# Mutating a nanobody against a DNA-entry nuclease

The target is a DNA-entry nuclease from Pseudomonadota, or possibly one domain of it: MLSNPAPEPPPVEIEISRSRFPESATHIEEAQQAGKPSVLTIDRANAPANRRAALRGTPTQPGLDRDEYPGAMFNEGGKGASVKAINPSDNRGSGACMSSQCGGLPDGSKVHVKVTD

The starting binder is a nanobody: QVQLVESGGGLVQAGDSLRLSCAASGRTFKVIYLGWFRQAPGKERERVASIMADGSKTDYADSVKGRFTISRDNAKRTLYLQMNTLKPEDTAVYYCAAFGEDGSEYWGQGTQVTVSS

Folding the sequences together gives this model.
Amino acid sequence: MLSNPAPEPPPVEIEISRSRFPESATHIEEAQQAGKPSVLTIDRANAPANRRAALRGTPTQPGLDRDEYPGAMFNEGGKGASVKAINPSDNRGSGACMSSQCGGLPDGSKVHVKVTD
Amino acid sequence: QVQLVESGGGLVQAGDSLRLSCAASGRTFKVIYLGWFRQAPGKERERVASIMADGSKTDYADSVKGRFTISRDNAKRTLYLQMNTLKPEDTAVYYCAAFGEDGSEYWGQGTQVTVSS
Repeated sequence: MLSNPAPEPPPVEIEISRSRFPESATHIEEAQQAGKPSVLTIDRANAPANRRAALRGTPTQPGLDRDEYPGAMFNEGGKGASVKAINPSDNRGSGACMSSQCGGLPDGSKVHVKVTD
Repeated sequence: QVQLVESGGGLVQAGDSLRLSCAASGRTFKVIYLGWFRQAPGKERERVASIMADGSKTDYADSVKGRFTISRDNAKRTLYLQMNTLKPEDTAVYYCAAFGEDGSEYWGQGTQVTVSS
């Protein structure tokens, strides 16, 4: 892995489709409108700690997943993240979609998360 | 516990075609997205193409749209990348990756593609 001393590159665009992942997309929009950041920093190394901190005090509900925004794979996730119970297939599909779009980017990379469609 | 093995790389001339394969073995569960990534010398790894495991959505980097096609054969547990009209700038190590429901990522060891002018 090589680091560049040049000016910080623009964030990589990450798109989440409203038509494919309606509950996840709605949660992203709600969280961003409530002030959660749309530009995030990849931090896979801290994801388990971020998930624990984000979900502390929010019990599971039968048949639902606790969706996080920002997600645990981002530095801006964790304590204070927006948490919403949503459909498990929607949550897991959108999460894998987002992680695949971040695939190959090193930790520390900036991404811009937006809803499309 | 998923192993991914790429094959089909090699040295070709500009304008040639090449087909990469990625065979999956081991315990396979709840893979949501699959993708091809590449890393050229001195550059960061970038996403080339991705496909949802159910085949419903494909995405391509702008630099390969219209030239590369990702596809999947579920019966053979094999992911493909058809690369047409190859250019010297396509020279890279190509990696297969799988992204699971639980946020897991599985990566192959890579296959070299070298395109000479």

The site centers on the target's helical residues Arg92, Ala96, Cys97, Ser99 and Ser100, followed by a loop carrying Gly103 and Gly104. Target Arg20, Arg44, Arg51 and Met73 also line it. Numbering is sequential along each chain and follows no antibody scheme.

All structures and binding effects here are computed, and none is measured. Each round mutates the parent sequence, meaning the best design so far.

## Round 1: Y33F, K57Y, F99L

The binder with Y33F, K57Y and F99L is predicted to fall far short of the parent sequence. In the parent, CDR1 Tyr33 lies against target Ala96, Cys97 and Ser100, while CDR3 Phe99 covers target Ser99, Ser100 and Gly103. CDR2 Lys57 only grazes target Arg20. The variant cannot be placed reliably on the target, and no single mutation can be blamed.

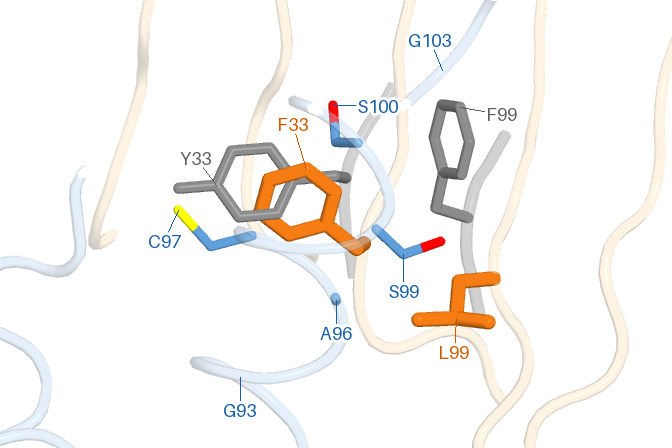
Y33F and F99L, with old side chains in gray and new ones in orange, beside target Ala96, Cys97, Ser99 and Ser100 in blue. Throughout, dashed lines are the polar contacts of just the one model drawn; the text goes by what most predictions agree on, which may be fewer bonds.

## Round 2: S56R, E105Q

For the variant with S56R and E105Q, predicted affinity declines. Binder Ser56 in CDR2 hydrogen-bonds to target Arg20, and Glu105 in CDR3 forms a salt bridge with target Arg44. The new binding geometry is uncertain, but adding a positive charge and removing a negative one plausibly suits neither arginine.

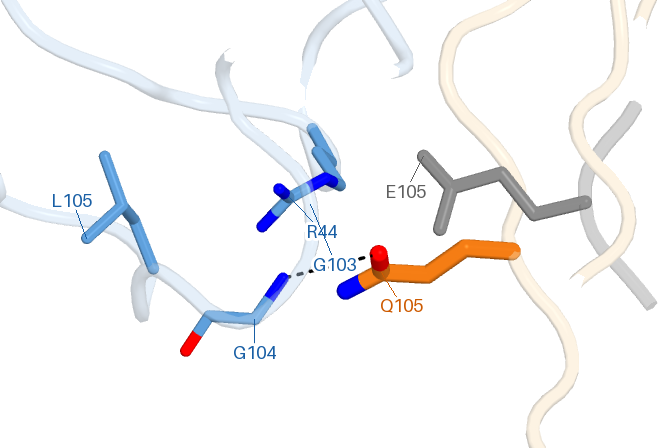
E105Q beside target Arg44, Gly103, Gly104 and Leu105.

## Round 3: Y33V, G55D, K57R

The form carrying Y33V, G55D and K57R is modelled to grip the target much more tightly, and becomes the parent sequence. Binder Val33 keeps tyrosine's contacts with target Ala96, Cys97 and Ser100. In CDR2, Asp55 makes no lasting contact, Arg57 hydrogen-bonds to target Ser17 and rests against Arg20, and Met52 now reaches target Cys97. A compact valine may let the helix sit more snugly, although its contribution is not isolated.

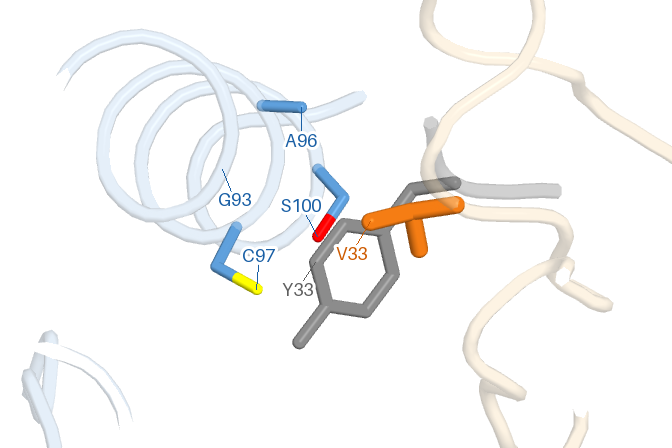
Y33V beside target Gly93, Ala96, Cys97 and Ser100.

## Round 4: V33P

What V33P produces is far weaker predicted binding. Proline touches target Ala96 but loses Cys97 and Ser100. The binder shifts, separating its Ile32 from target Ala96, its Arg45 from target Gly104 and its Ser56 from target Arg20. Proline restricts the backbone and lacks an amide hydrogen, so it may distort CDR1.

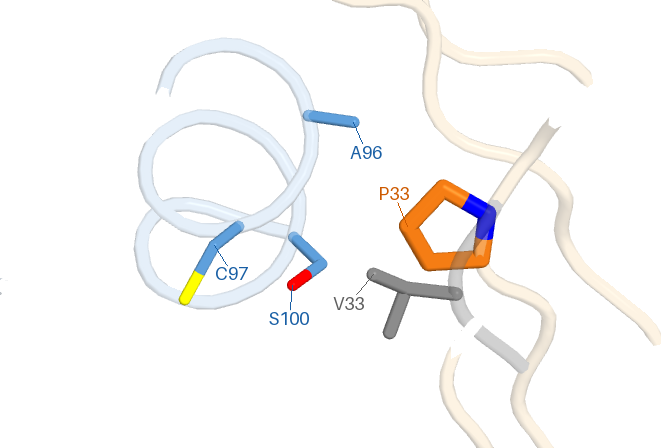
V33P beside target Ala96, Cys97 and Ser100.

## Round 5: V33I, F99P, E105S

Together, V33I, F99P and E105S are expected to be highly detrimental to binding. No dependable complex emerges. Likely costs include losing the binder's Phe99 ring from the target helix and losing the charge that pairs with target Arg44. Isoleucine's effect cannot be separated from these.

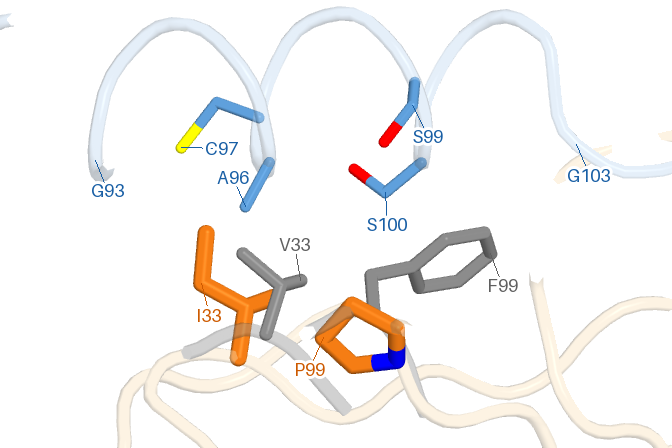
V33I and F99P, overlaid on the parent's pose, near target Ala96, Cys97, Ser99 and Ser100.

## Round 6: G103D

With G103D adopted, the target is predicted to be held more tightly, and the mutation is carried forward. The binder's Gly103, in CDR3, has no stable contact, whereas aspartate forms a salt bridge with target Arg51 and leans on Met73. These gains appear to outweigh the lost hydrogen bond between binder Ser56 and target Arg20. Because the mutation comes alone, the credit belongs to it.

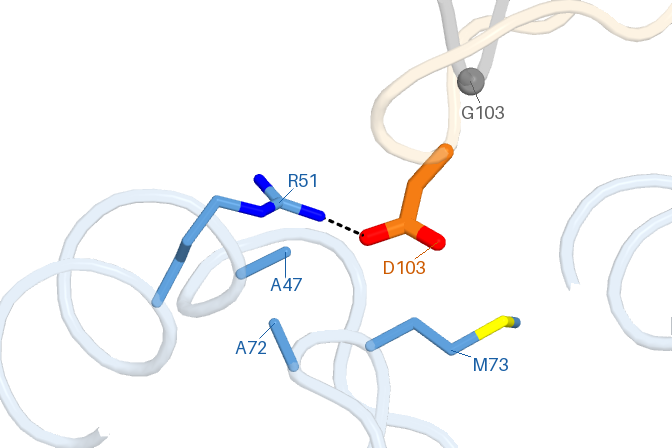
G103D beside target Ala47, Arg51, Ala72 and Met73.

## Round 7: D59S, G100L

The binder with D59S and G100L greatly underperforms the parent sequence in the prediction. CDR2 Asp59 gives up its salt bridge to target Arg20, though binder Asp54 and Asp55 now pair with that arginine. CDR3 Leu100, like the glycine before it, only brushes target Ala96, and binder Asp103 loses target Met73. Replacing a flexible glycine may strain CDR3, but the contacts do not explain so large a drop.

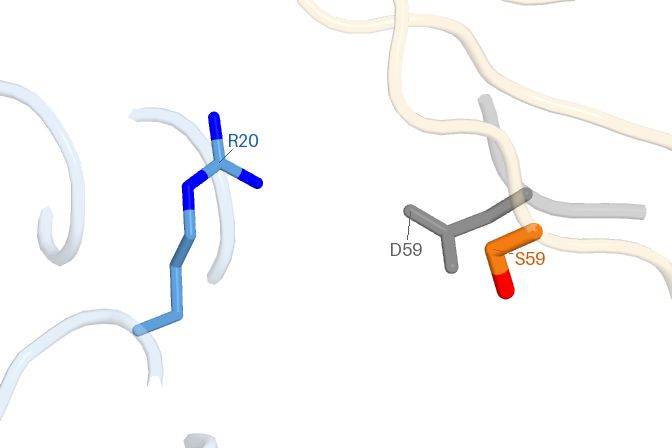
D59S beside target Arg20.

## Round 8: I32N, R57L, D59T

For the variant with I32N, R57L and D59T, computed affinity holds roughly steady, and the parent stays. CDR1 Asn32 touches target Arg92 and Ala96 as isoleucine does. Target Arg20 loses its bridge to binder Asp59, but also the nearby positive charge of binder Arg57, and it engages binder Asp54 and Ser56 instead. These changes may cancel.

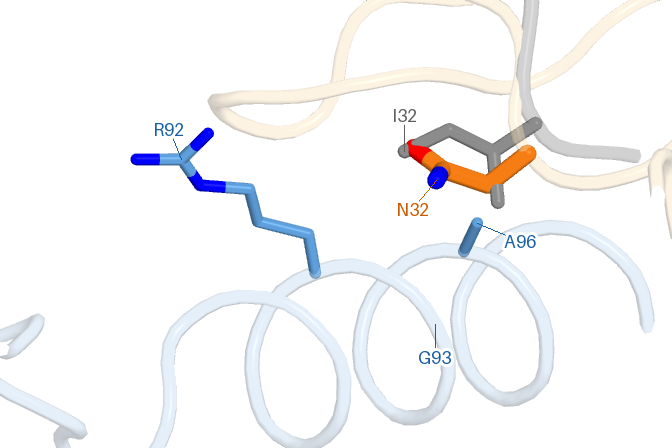
I32N beside target Arg92, Gly93 and Ala96.

## Round 9: R57Y, F99L, D102S

The form with R57Y, F99L and D102S is predicted to grip far less tightly. The replaced residues contact target Arg20, the helix around Ser100, and Arg51, respectively, and the variant has no trustworthy placement. It shares binder Tyr57 and Leu99 with round 1, so suspicion falls on both.

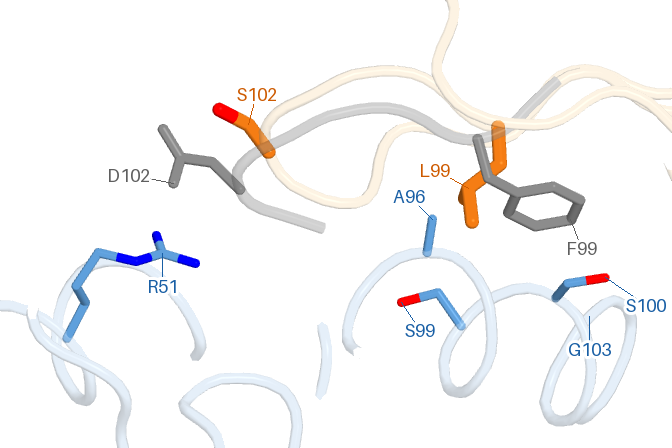
F99L and D102S near target Arg51, Ser99, Ser100 and Gly103.

## Round 10: V33I, D102R

What V33I and D102R produce is essentially unaltered predicted binding, and neither is kept. Binder Ile33 retains valine's helix contacts, although Met52 slips off target Cys97. CDR3 Arg102 still lies against target Arg51 despite the charge reversal. This tolerance suggests that the loss in round 5 comes mainly from F99P, E105S or both.

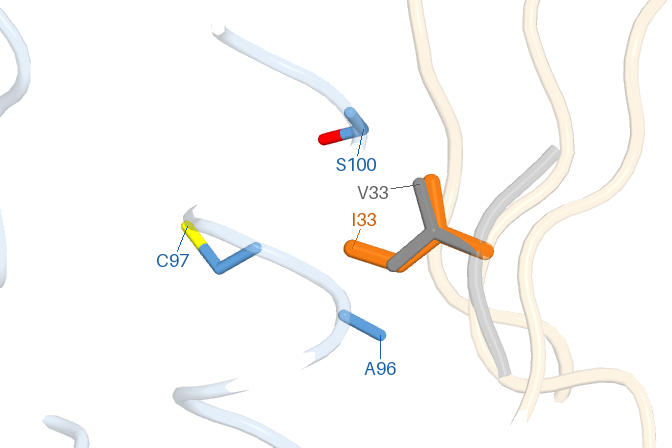
V33I beside target Ala96, Cys97 and Ser100.

## Round 11: F99Y

F99Y is expected to be detrimental relative to the parent sequence. Tyrosine stays on target Ser99 and Ser100 but leaves Gly103. Binder Asp103 loses target Met73, and binder Glu105 loses its bridge to target Arg44. New contacts with target Pro106 and Arg20 apparently do not compensate. The added hydroxyl may nudge CDR3 out of position.

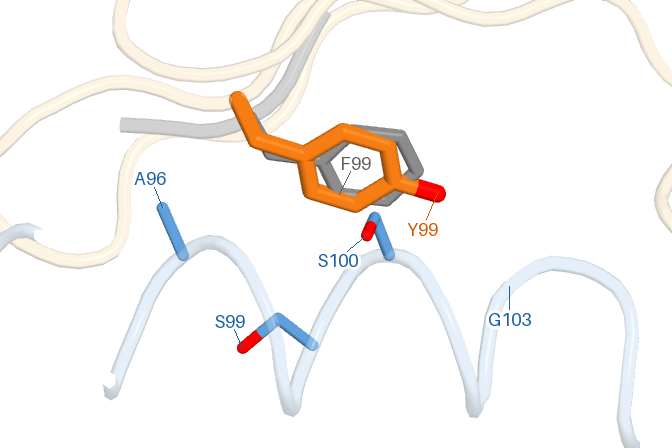
F99Y beside target Ala96, Ser99, Ser100 and Gly103.

## Round 12: F99M

Should F99M be adopted, the target is predicted to be held much more weakly. Methionine is hydrophobic too, yet no convincing complex forms in the model. Small target residues such as Ser99, Ser100 and Gly103 probably offer a shallow surface that suits a flat, rigid ring better than a flexible chain.

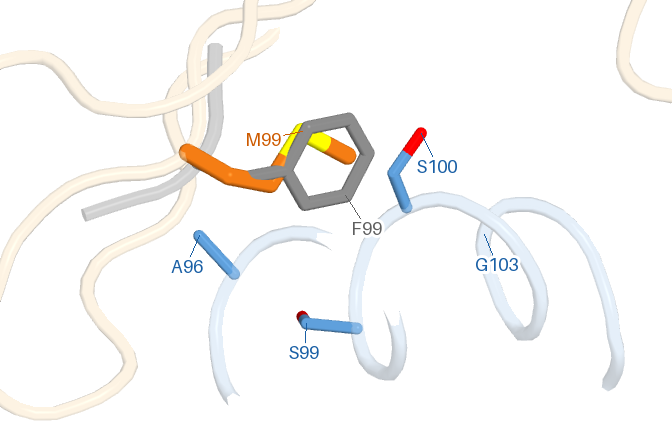
F99M beside target Ala96, Ser99, Ser100 and Gly103.

## Round 13: F99T, D103I

The binder with F99T and D103I is computed to trail the parent sequence by a wide margin. Its contacts cannot be assigned reliably. It lacks both the ring over the target helix and the acid paired with target Arg51, and either absence could contribute.

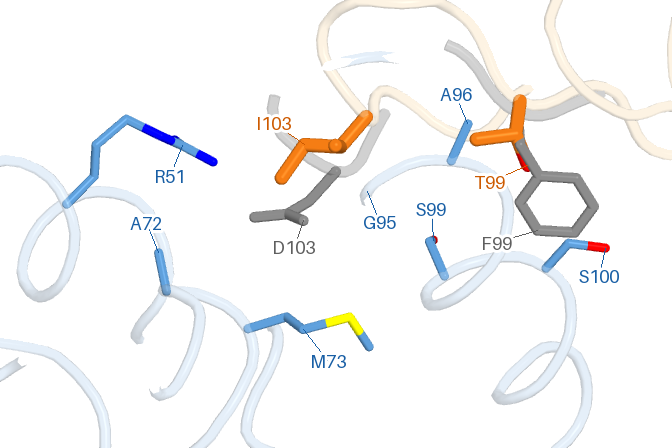
F99T and D103I near target Arg51, Met73, Ser99 and Ser100.

## Round 14: D102Y

For the D102Y variant, modelled affinity declines. Binder Asp102 rests against target Arg51, whereas tyrosine lies against target Arg92 and hydrogen-bonds to it. Meanwhile, binder Asp103 loses target Met73. The new hydrogen bond may come at the expense of how the neighboring loop residues fit.

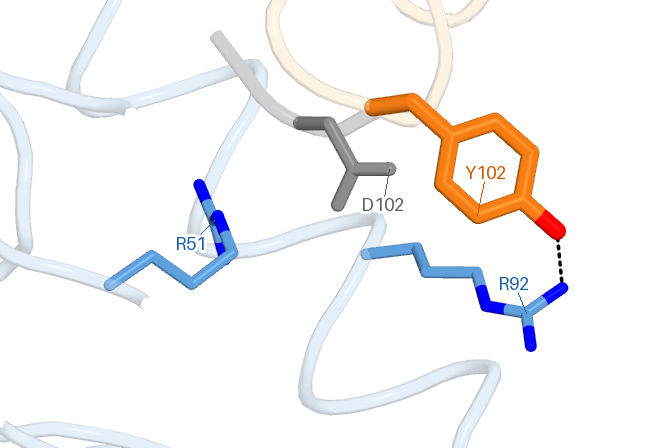
D102Y with target Arg51 and Arg92.

## Round 15: D59F, F99I, D102E

The form with D59F, F99I and D102E is expected to grip much less tightly, and its position on the target is unresolved. Binder Glu102 preserves the negative charge, but Phe59 cannot form a salt bridge with target Arg20, and Ile99 offers no ring. The ring's loss is a reasonable suspect, given round 12.

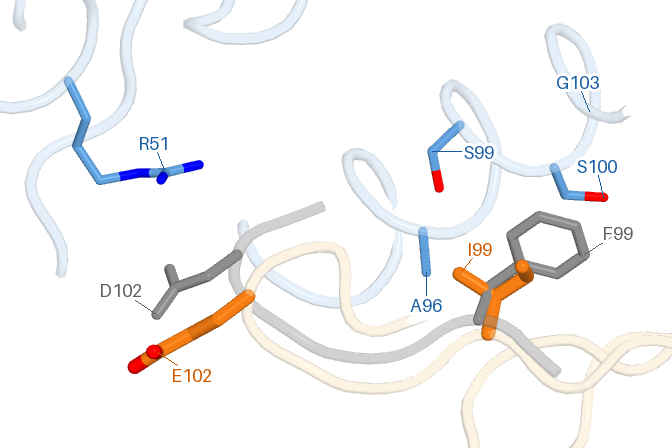
F99I and D102E near target Arg51, Ser99, Ser100 and Gly103.

## Round 16: F29D, R57S

What F29D and R57S produce is tighter predicted binding, and both join the parent sequence. Binder Arg57 holds a positive charge close to target Arg20, and serine replaces that likely repulsion with a hydrogen bond. CDR1 position 29 has no persistent target contact before or after. Serine is the more evident explanation, though an indirect effect of F29D remains possible.

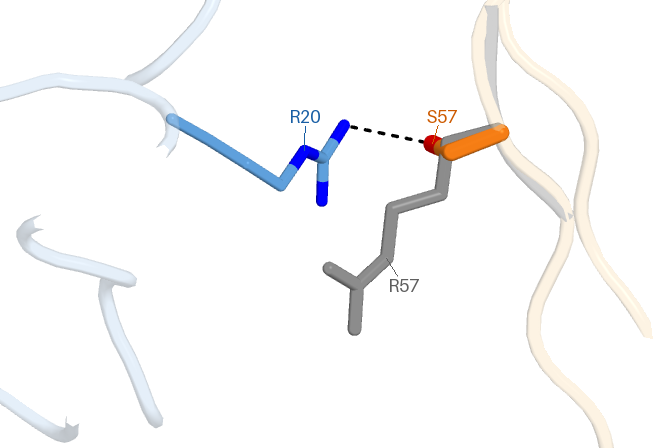
R57S beside target Arg20.

## Round 17: S57R, D103S, E105A

Together, S57R, D103S and E105A are predicted to be strongly detrimental. Binder Arg57 again crowds target Arg20 with a like charge. Binder Ser103 keeps target Met73 but loses the Arg51 salt bridge, and binder Ala105 no longer reaches target Arg44. Each mutation plausibly worsens the charge match, despite a restored hydrogen bond from binder Ser56 to target Arg20.

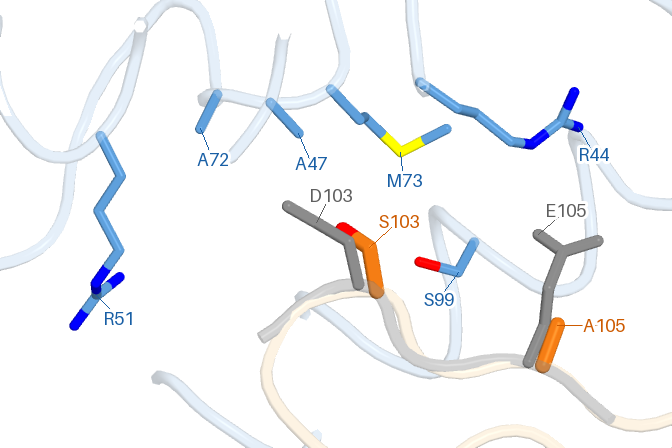
D103S and E105A near target Arg44, Arg51 and Met73.

## Round 18: D102Y

Should D102Y be adopted in this parent, the target is expected to be held about equally tightly, so the parent stays. Tyrosine gives up the salt bridge that binder Asp102 now makes with target Arg51, but remains against that arginine. In round 14 it moves to target Arg92 instead, which suggests that its effect depends on the surrounding sequence.

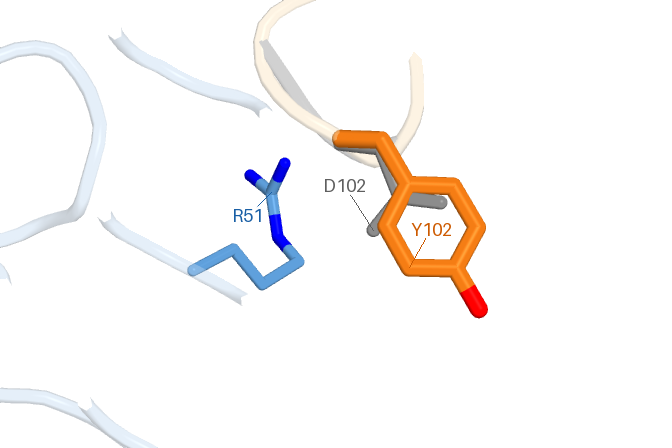
D102Y beside target Arg51.

## What this target wants from a binder

The best design comes from round 16 and is predicted to bind far better than the start. Its net mutations are F29D, Y33V, G55D, K57S and G103D: QVQLVESGGGLVQAGDSLRLSCAASGRTDKVIVLGWFRQAPGKERERVASIMADDSSTDYADSVKGRFTISRDNAKRTLYLQMNTLKPEDTAVYYCAAFGEDDSEYWGQGTQVTVSS

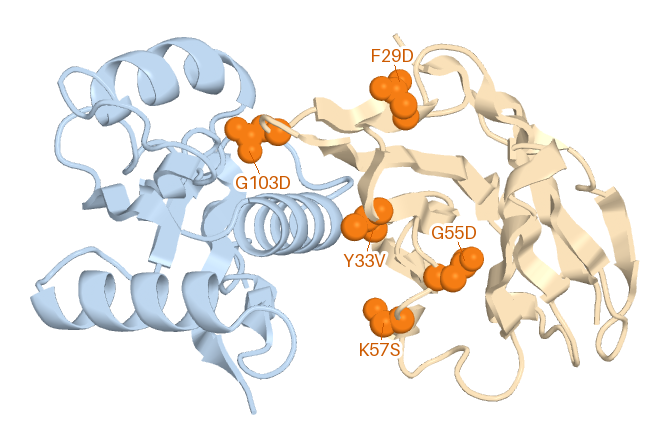
The final complex, with the target in pale blue, the binder in pale orange and the side chains that differ from the start as orange spheres.

The predictions favor a closely fitted hydrophobic center on the target helix. At binder position 33, that means a compact branched side chain, valine or apparently isoleucine, supported by Ile32 and Met52. At binder position 99 it means phenylalanine, since every variant replacing it fares worse, even with tyrosine. Framework Phe37, Arg45 and Trp107 cover the target's Gly103 and Gly104.

Around this center, the predictions favor acidic or small polar partners for the target's arginines. Binder Glu101 pairs with target Arg92, binder Asp102 and Asp103 with target Arg51, binder Glu105 with target Arg44, and binder Ser57 with target Arg20. Asp103 has the clearest support, while position 102 is more forgiving.

The predictions disfavor proline at binder position 33 and, less certainly because the mutations come in groups, leucine at 100, a positive charge close to target Arg20, and removal of the acids at binder positions 103 and 105.